# Mutating a nanobody against Ferredoxin-2

Target, Ferredoxin-2: MTYVVTDNCIACKYTDCVEVCPVDCFYEGENTLVIHPDECIDCGVCEPECPADAIRPDTEPGMEDWVEFNRTYASQWPVITIKKDPMPDHKKYDGETGKREKYFSPNPGTGD

Starting nanobody, numbered sequentially along the chain: QVQLVESGGGLVQAGGSLRLSCAASGSIDSILLTGWYRQAPGKERELVAAILDATGYTYYADSVKGRFTISRDNAKNTVYLQMNSLKPEDTAVYYCAARVRGERYPYWGQGTQVTVSS

The predicted pose of the binder on its target:
């Protein structure tokens, strides 16, 4: 069981969540974050920290594709443990749906 | 800088209770999460309970759910771990740790020994 980062993070990337993770299992993309599902201890402390409500438990219906999305990129992207500024246009994209198909970048972020 | 001092460990019989304290000093307003970890001889350190500073959200490992309670006293800047129904398997050194805004690594206390006899 794990938490995963979902669509609401894309193009916003608030990063409030990363500093509370006790196992440092967040990885940074160019315009979103992911959780490594196999490193996550299912503690849930990150969920209330996200302003965009982007972090969900894998037990929520419909999360299977998001689990694999997180696993795919967590193996490729650098670790992030310190909060950064959000994406420049985050207010424009906050609350928009379907961002994975429209805006997602597979490129890595800079990490720590 | 944050400094953490644990207290309250000791020897207790199975079924008994202990309360651990983690007193924080220094730049305490920057603390985001306080956790209790334990490490038994020959085992890896494991997180047993945590509390978010801002919301009071709590986490418990499955092995301690229903028996341990984490809480915070803001007036004393102290986080507690109430340990009830103790088992020999709970025997370990217990450490508190704090994750702090803008810092990569948590601050750790010195540890306090808890020994549960059968």
């Amino acid at each position: 069981m794990t938490y995963v980062v979902t669509d609401n993070c894309i193009a916003c990337k608030y990063t409030d969540c990363v500093e509370v993770c006790p196992v440092d299992c967040f990885y940074e993309g160019e315009n979103t974050l992911v959780i490594h599902p196999d490193e996550c201890i299912d503690c849930g402390v990150c969920e209330p920290e996200c302003p965009a409500d982007a972090i969900r438990p894998d037990t929520e219906p419909g999360m299977e594709d998001w689990v694999e999305f997180n696993r795919t990129y967590a193996s490729q992207w650098p670790v992030i443990t310190i909060k950064k500024d959000p994406m420049p246009d985050h207010k424009k994209y906050d609350g928009e749906t379907g961002k994975r198909e429209k805006y997602f970048s597979p490129n890595p972020g800079t990490g720590d | 800088q944050v400094q953490l001092v644990e207290s309250g460990g000791g020897l207790v019989q199975a079924g008994g209770s202990l309360r651990l304290s983690c007193a924080a000093s220094g730049s305490i307003d920057s603390i985001l999460l306080t956790g209790w970890y334990r490490q038994a001889p020959g085992k890896e350190r494991e997180l047993v309970a945590a509390i978010l500073d801002a919301t009071g959200y709590t986490y418990y490992a499955d092995s301690v759910k229903g028996r341990f309670t984490i809480s915070r006293d803001n007036a004393k800047n102290t986080v507690y771990l109430q340990m009830n129904s103790l088992k020999p398997e709970d025997t370990a050194v217990y450490y508190c740790a704090a994750r702090v805004r803008g810092e990569r690594y948590p601050y750790w206390g010195q540890g306090t020994q808890v020994t549960v006899s059968s």

All structures and binding outcomes here come from computation rather than measurement.

1. What D53S/A54R/E103R did to predicted binding was strengthen it. In CDR2, A54 had made no stable contact, whereas R54 formed a salt bridge with target E49 and a hydrogen bond to the backbone of target P48. Binder position 53 still lacked a stable contact, and position 103 still only grazed target E19 and I82. R54 was a plausible contributor, though not isolated here. All three mutations were carried forward.

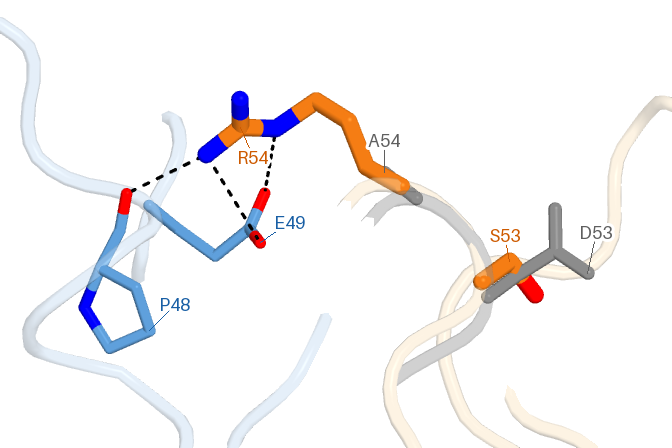
A54R and D53S with target P48 and E49, showing old side chains in gray, new ones in orange and target residues in blue. Dashes in these pictures mark polar contacts in a single prediction; only those that persist from model to model count as bonds in the text.

2. For variant L52R/R54H/R104Y, the predicted verdict was strongly destabilizing for binding. Binder L52 had rested against target V20, V45, P48 and E49, while binder R54 and R104 had paired with target E49 and D112, respectively. The variant could not be placed reliably on the target, so its contacts were unknown, and variant 1 remained the best design so far.

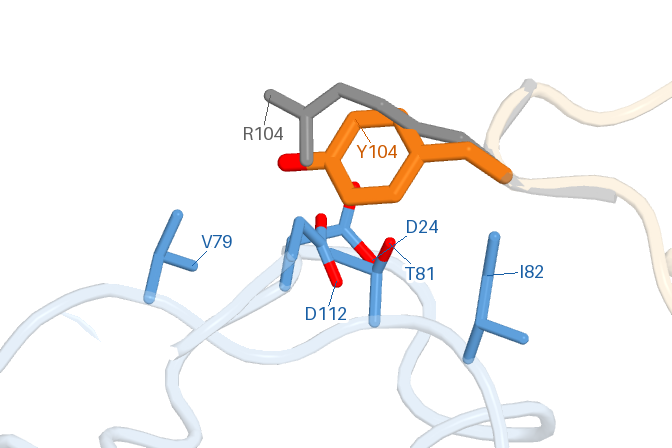
R104Y, overlaid on the earlier design's pose, with target D24, V79, T81, I82 and D112.

3. Owing to R54I, the modelled complex weakened greatly. Isoleucine has no charge or side-chain hydrogen-bond donor, and the links to target E49 and P48 both disappeared. This single mutation suggested that the arginine's polar contacts mattered, and R54 stayed.

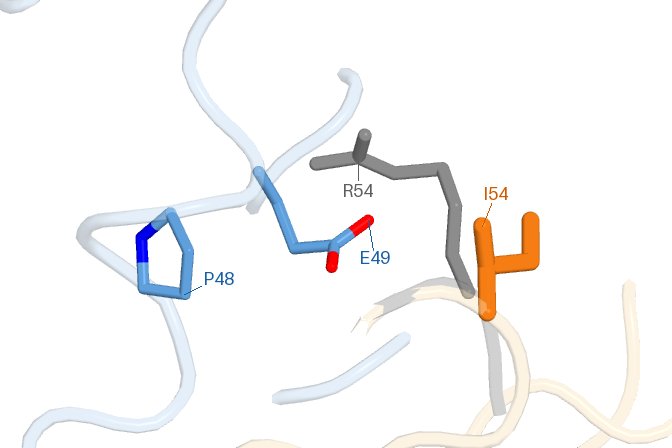
R54I with target P48 and E49.

4. Following R99K/Y105L, the nanobody was predicted to bind more strongly. In CDR3, K99 kept the salt bridge with target D24 but gave up the arginine's backbone hydrogen bonds to target E19 and C21 and its packing against V20 and C21. Binder R104 also lost its salt bridge with target D112, and binder position 105 had no lasting contact before or after. The contacts did not explain the gain. Both mutations joined the best design so far.

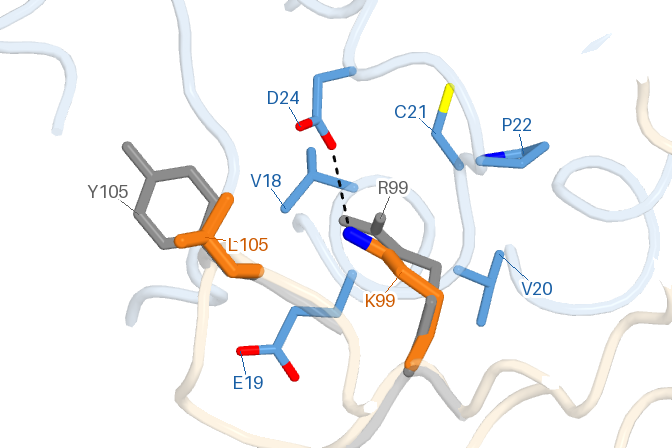
R99K and Y105L with target V18, E19, V20, C21, P22 and D24.

5. The effect of R54K/Y59W on predicted binding was to weaken it sharply. Binder W59 reached target I41 as well as C43, but binder K54, despite its positive charge, held neither E49 nor P48. Arginine's reach and multiple hydrogen-bond donors may have been needed, although the tryptophan could also have done harm. Neither mutation was kept.

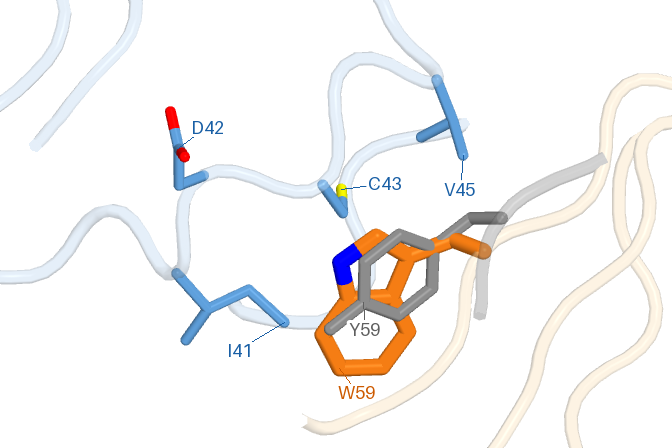
Y59W with target I41, D42, C43 and V45.

6. For R54H alone, the computed verdict was strongly destabilizing. Histidine, shorter and mostly uncharged, only brushed target E49. Losing the salt bridge and the hydrogen bond to target P48 probably accounted for the drop, and the mutation was discarded.

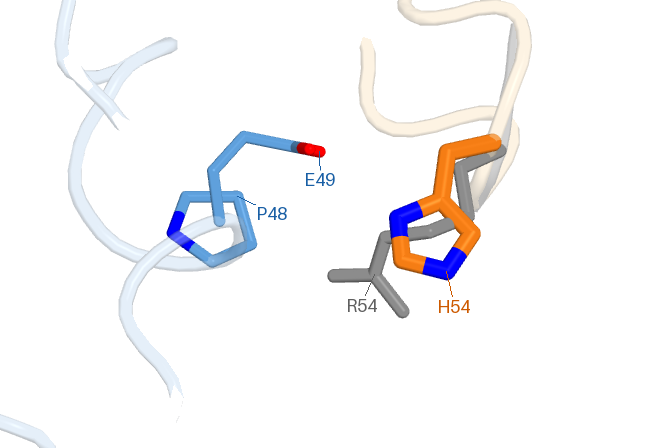
R54H with target P48 and E49.

7. Owing to G102K, the predicted complex weakened. This CDR3 position still hydrogen-bonded to target E19 through its backbone, and the lysine side chain added no contact. Elsewhere, binder Y57 lost its hydrogen bond to the backbone of target C43, perhaps because the nanobody sat differently. Glycine was retained.

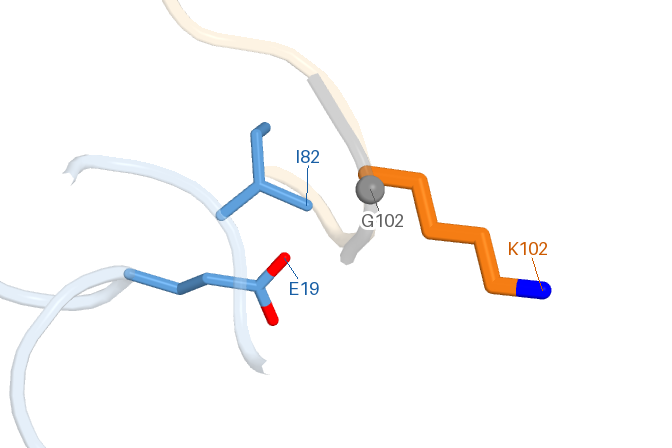
G102K with target E19 and I82.

8. Following Y59I, the nanobody was expected to bind far more weakly. Binder I59 touched target P22 and V45 in addition to C43, and the interface rearranged. Binder L33 moved from target V45 to P22, binder Y37 hydrogen-bonded to that proline's backbone, and binder R104 met target D112. However, binder L52 left target E49, and binder R54 lost its hydrogen bond to target P48. The new contacts apparently could not replace the old ones, so Y59 stayed.

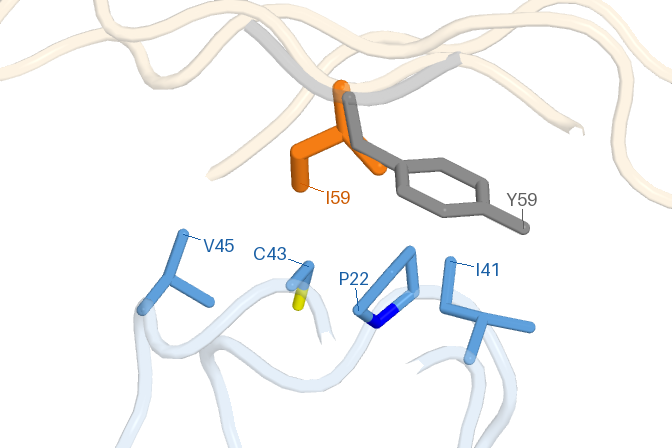
Y59I, with the old binder overlaid on the new pose, and target P22, I41, C43 and V45.

9. What T55E/G102K did to modelled binding was weaken it severely. Binder T55 had skimmed target E49; E55 lay against target P48 but put a negative charge near E49. Binder K102 kept the backbone bond to target E19, while binder L52 lost contact with E49. Since G102K alone had cost less, charge repulsion plausibly added to the damage. The pair was dropped.

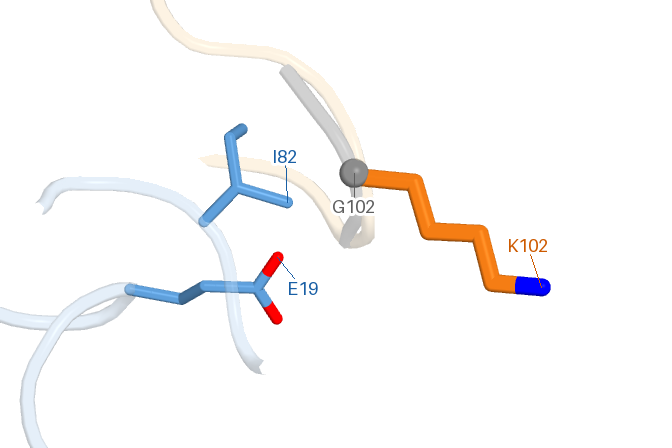
G102K with target E19 and I82.

10. The predicted verdict on L32F/L33F was a large loss of binding. These CDR1 leucines had contacted target E19 and V45, respectively. Two bulkier rings may not have fitted, but no dependable arrangement of the complex emerged to show this. Both leucines remained.

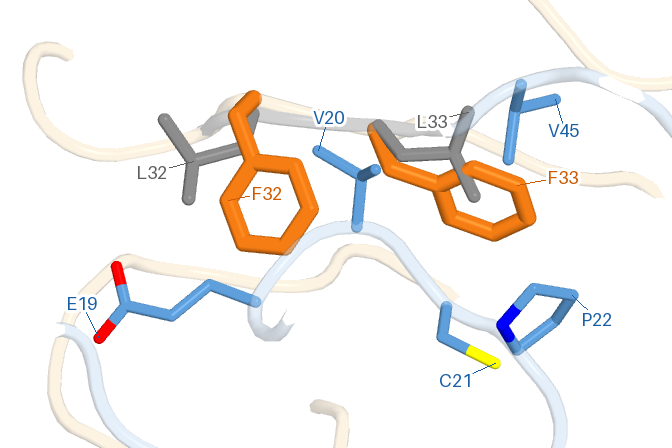
L32F and L33F, overlaid on the earlier design's pose, with target E19, V20, C21, P22 and V45.

11. Owing to Y57K, the computed complex became much weaker. Lysine still lay along target G44, V45 and P48, but lacked the tyrosine's hydrogen bond to the C43 backbone. Binder L52 also lost target V45, while binder Y59 gained target I41. A flexible, charged chain seemed a poor substitute for a ring and hydroxyl on this largely nonpolar patch, and Y57 was kept.

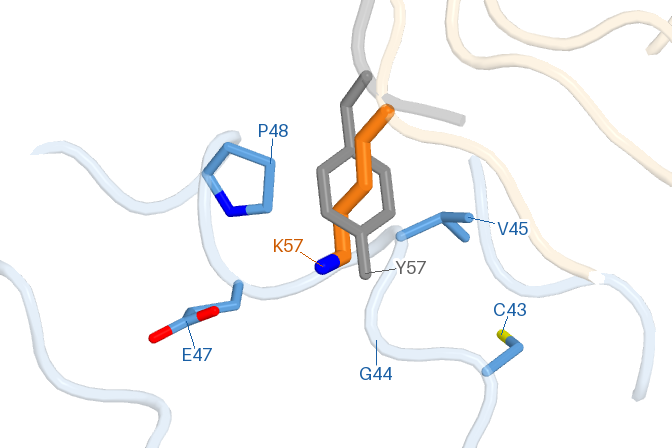
Y57K with target C43, G44, V45, E47 and P48.

12. Following L33F/Y57T, predicted binding was far weaker. Binder L33 and Y57 had both covered target V45, and threonine was probably too short to reproduce the tyrosine's contacts. With the variant's placement uncertain, neither mutation could be blamed individually. Variant 4 remained the best design so far.

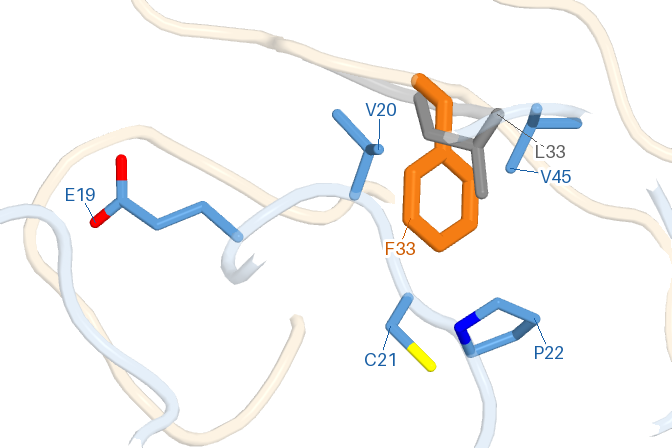
L33F with target E19, V20, C21, P22 and V45.

13. What T55V did to predicted binding was improve it. Binder T55 had made only glancing contact with target E49, whereas V55 settled against target P48. Valine replaces threonine's hydroxyl with a methyl group, which likely suited the nonpolar proline ring. This variant became the best design so far.

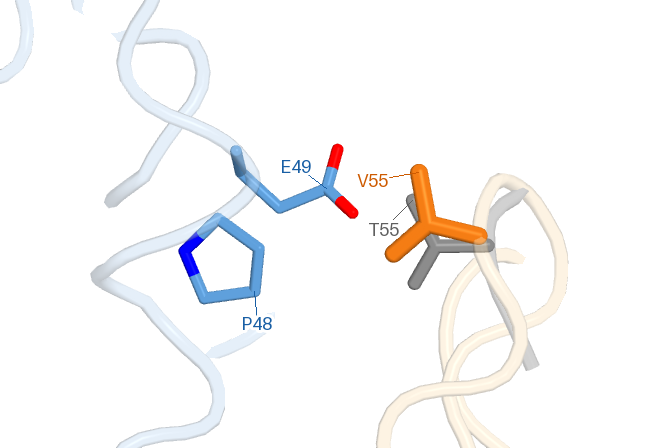
T55V with target P48 and E49.

14. For R54G/V55T, the modelled verdict was heavily destabilizing. Glycine removed the arginine's bonds to target E49 and P48, and threonine scarcely reached P48. Given the earlier single mutations at these positions, both probably contributed, and neither was adopted.

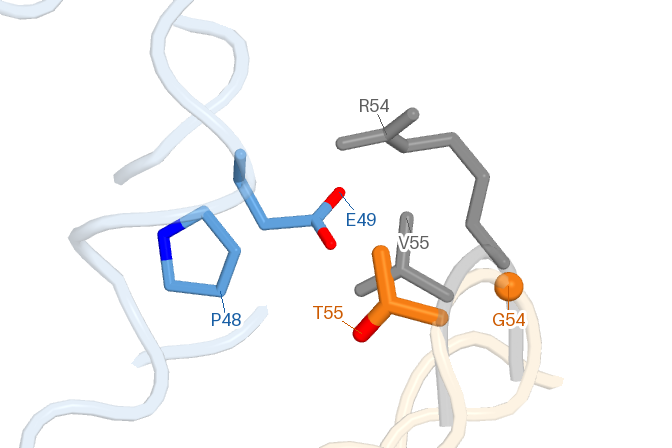
V55T and R54G with target P48 and E49.

15. Owing to R54A, the predicted complex weakened greatly. Restoring the starting alanine removed the salt bridge with target E49 and the hydrogen bond to target P48. This isolated reversal supported the arginine's role in variant 1, and R54 was retained.

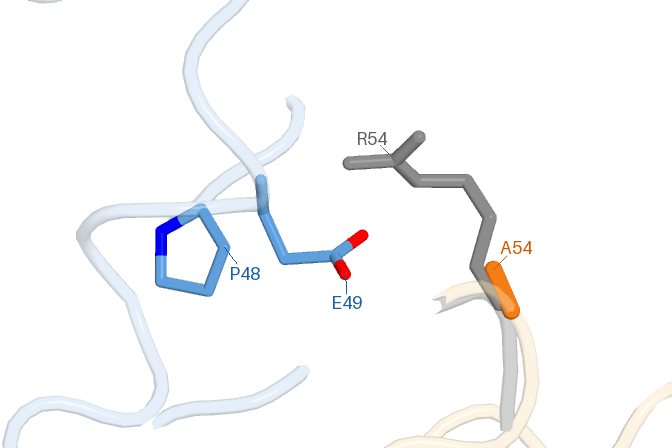
R54A with target P48 and E49.

16. Following Y59F, the nanobody was predicted to bind about as strongly as before. Phenylalanine rested against target C43 as tyrosine had, suggesting that the ring mattered here and the hydroxyl was dispensable. The mutation was not carried forward.

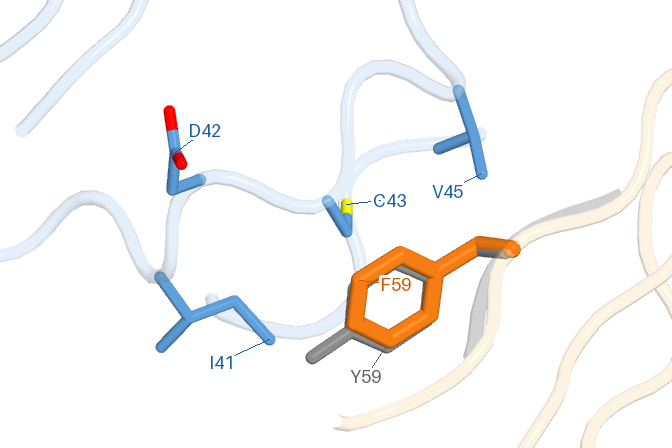
Y59F with target I41, D42, C43 and V45.

The best design overall was variant 13, carrying D53S/A54R/T55V/R99K/E103R/Y105L. Its interface was modelled with confidence, and its predicted binding was far stronger than that of the starting nanobody.

Final sequence: QVQLVESGGGLVQAGGSLRLSCAASGSIDSILLTGWYRQAPGKERELVAAILSRVGYTYYADSVKGRFTISRDNAKNTVYLQMNSLKPEDTAVYYCAAKVRGRRLPYWGQGTQVTVSS

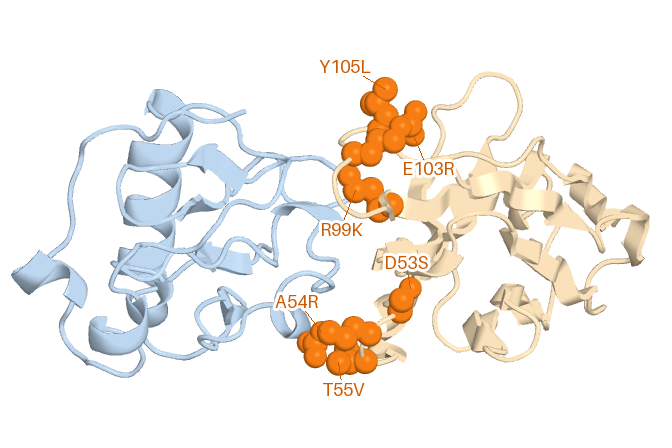
The whole final complex, with the target in pale blue, the binder in pale orange and side chains that differ from the start as orange spheres.

For this target, the predictions favored a CDR2 that combined a charge pair with nonpolar packing. The clearest preference was for arginine at binder position 54, engaging target E49 and the P48 backbone. Around it, they favored a small hydrophobic valine at 55 against target P48, tyrosine at 57 spanning target G44, V45 and P48 and bonding to the C43 backbone, and tyrosine or phenylalanine at 59 against target C43.

Binder leucines 32, 33, 47 and 52 covered the surface around target V20, P22 and V45, though none was mutated alone. In CDR3, the favored design had lysine at 99 facing target D24, introduced only together with L105, and glycine at 102 bonding through its backbone to target E19.

The predictions argued against isoleucine, histidine or alanine at binder position 54, lysine at 57 or 102, and isoleucine at 59. With less certainty, because these came in combinations, they also disfavored lysine or glycine at 54, an acidic residue at 55 and bulkier rings at 32 and 33.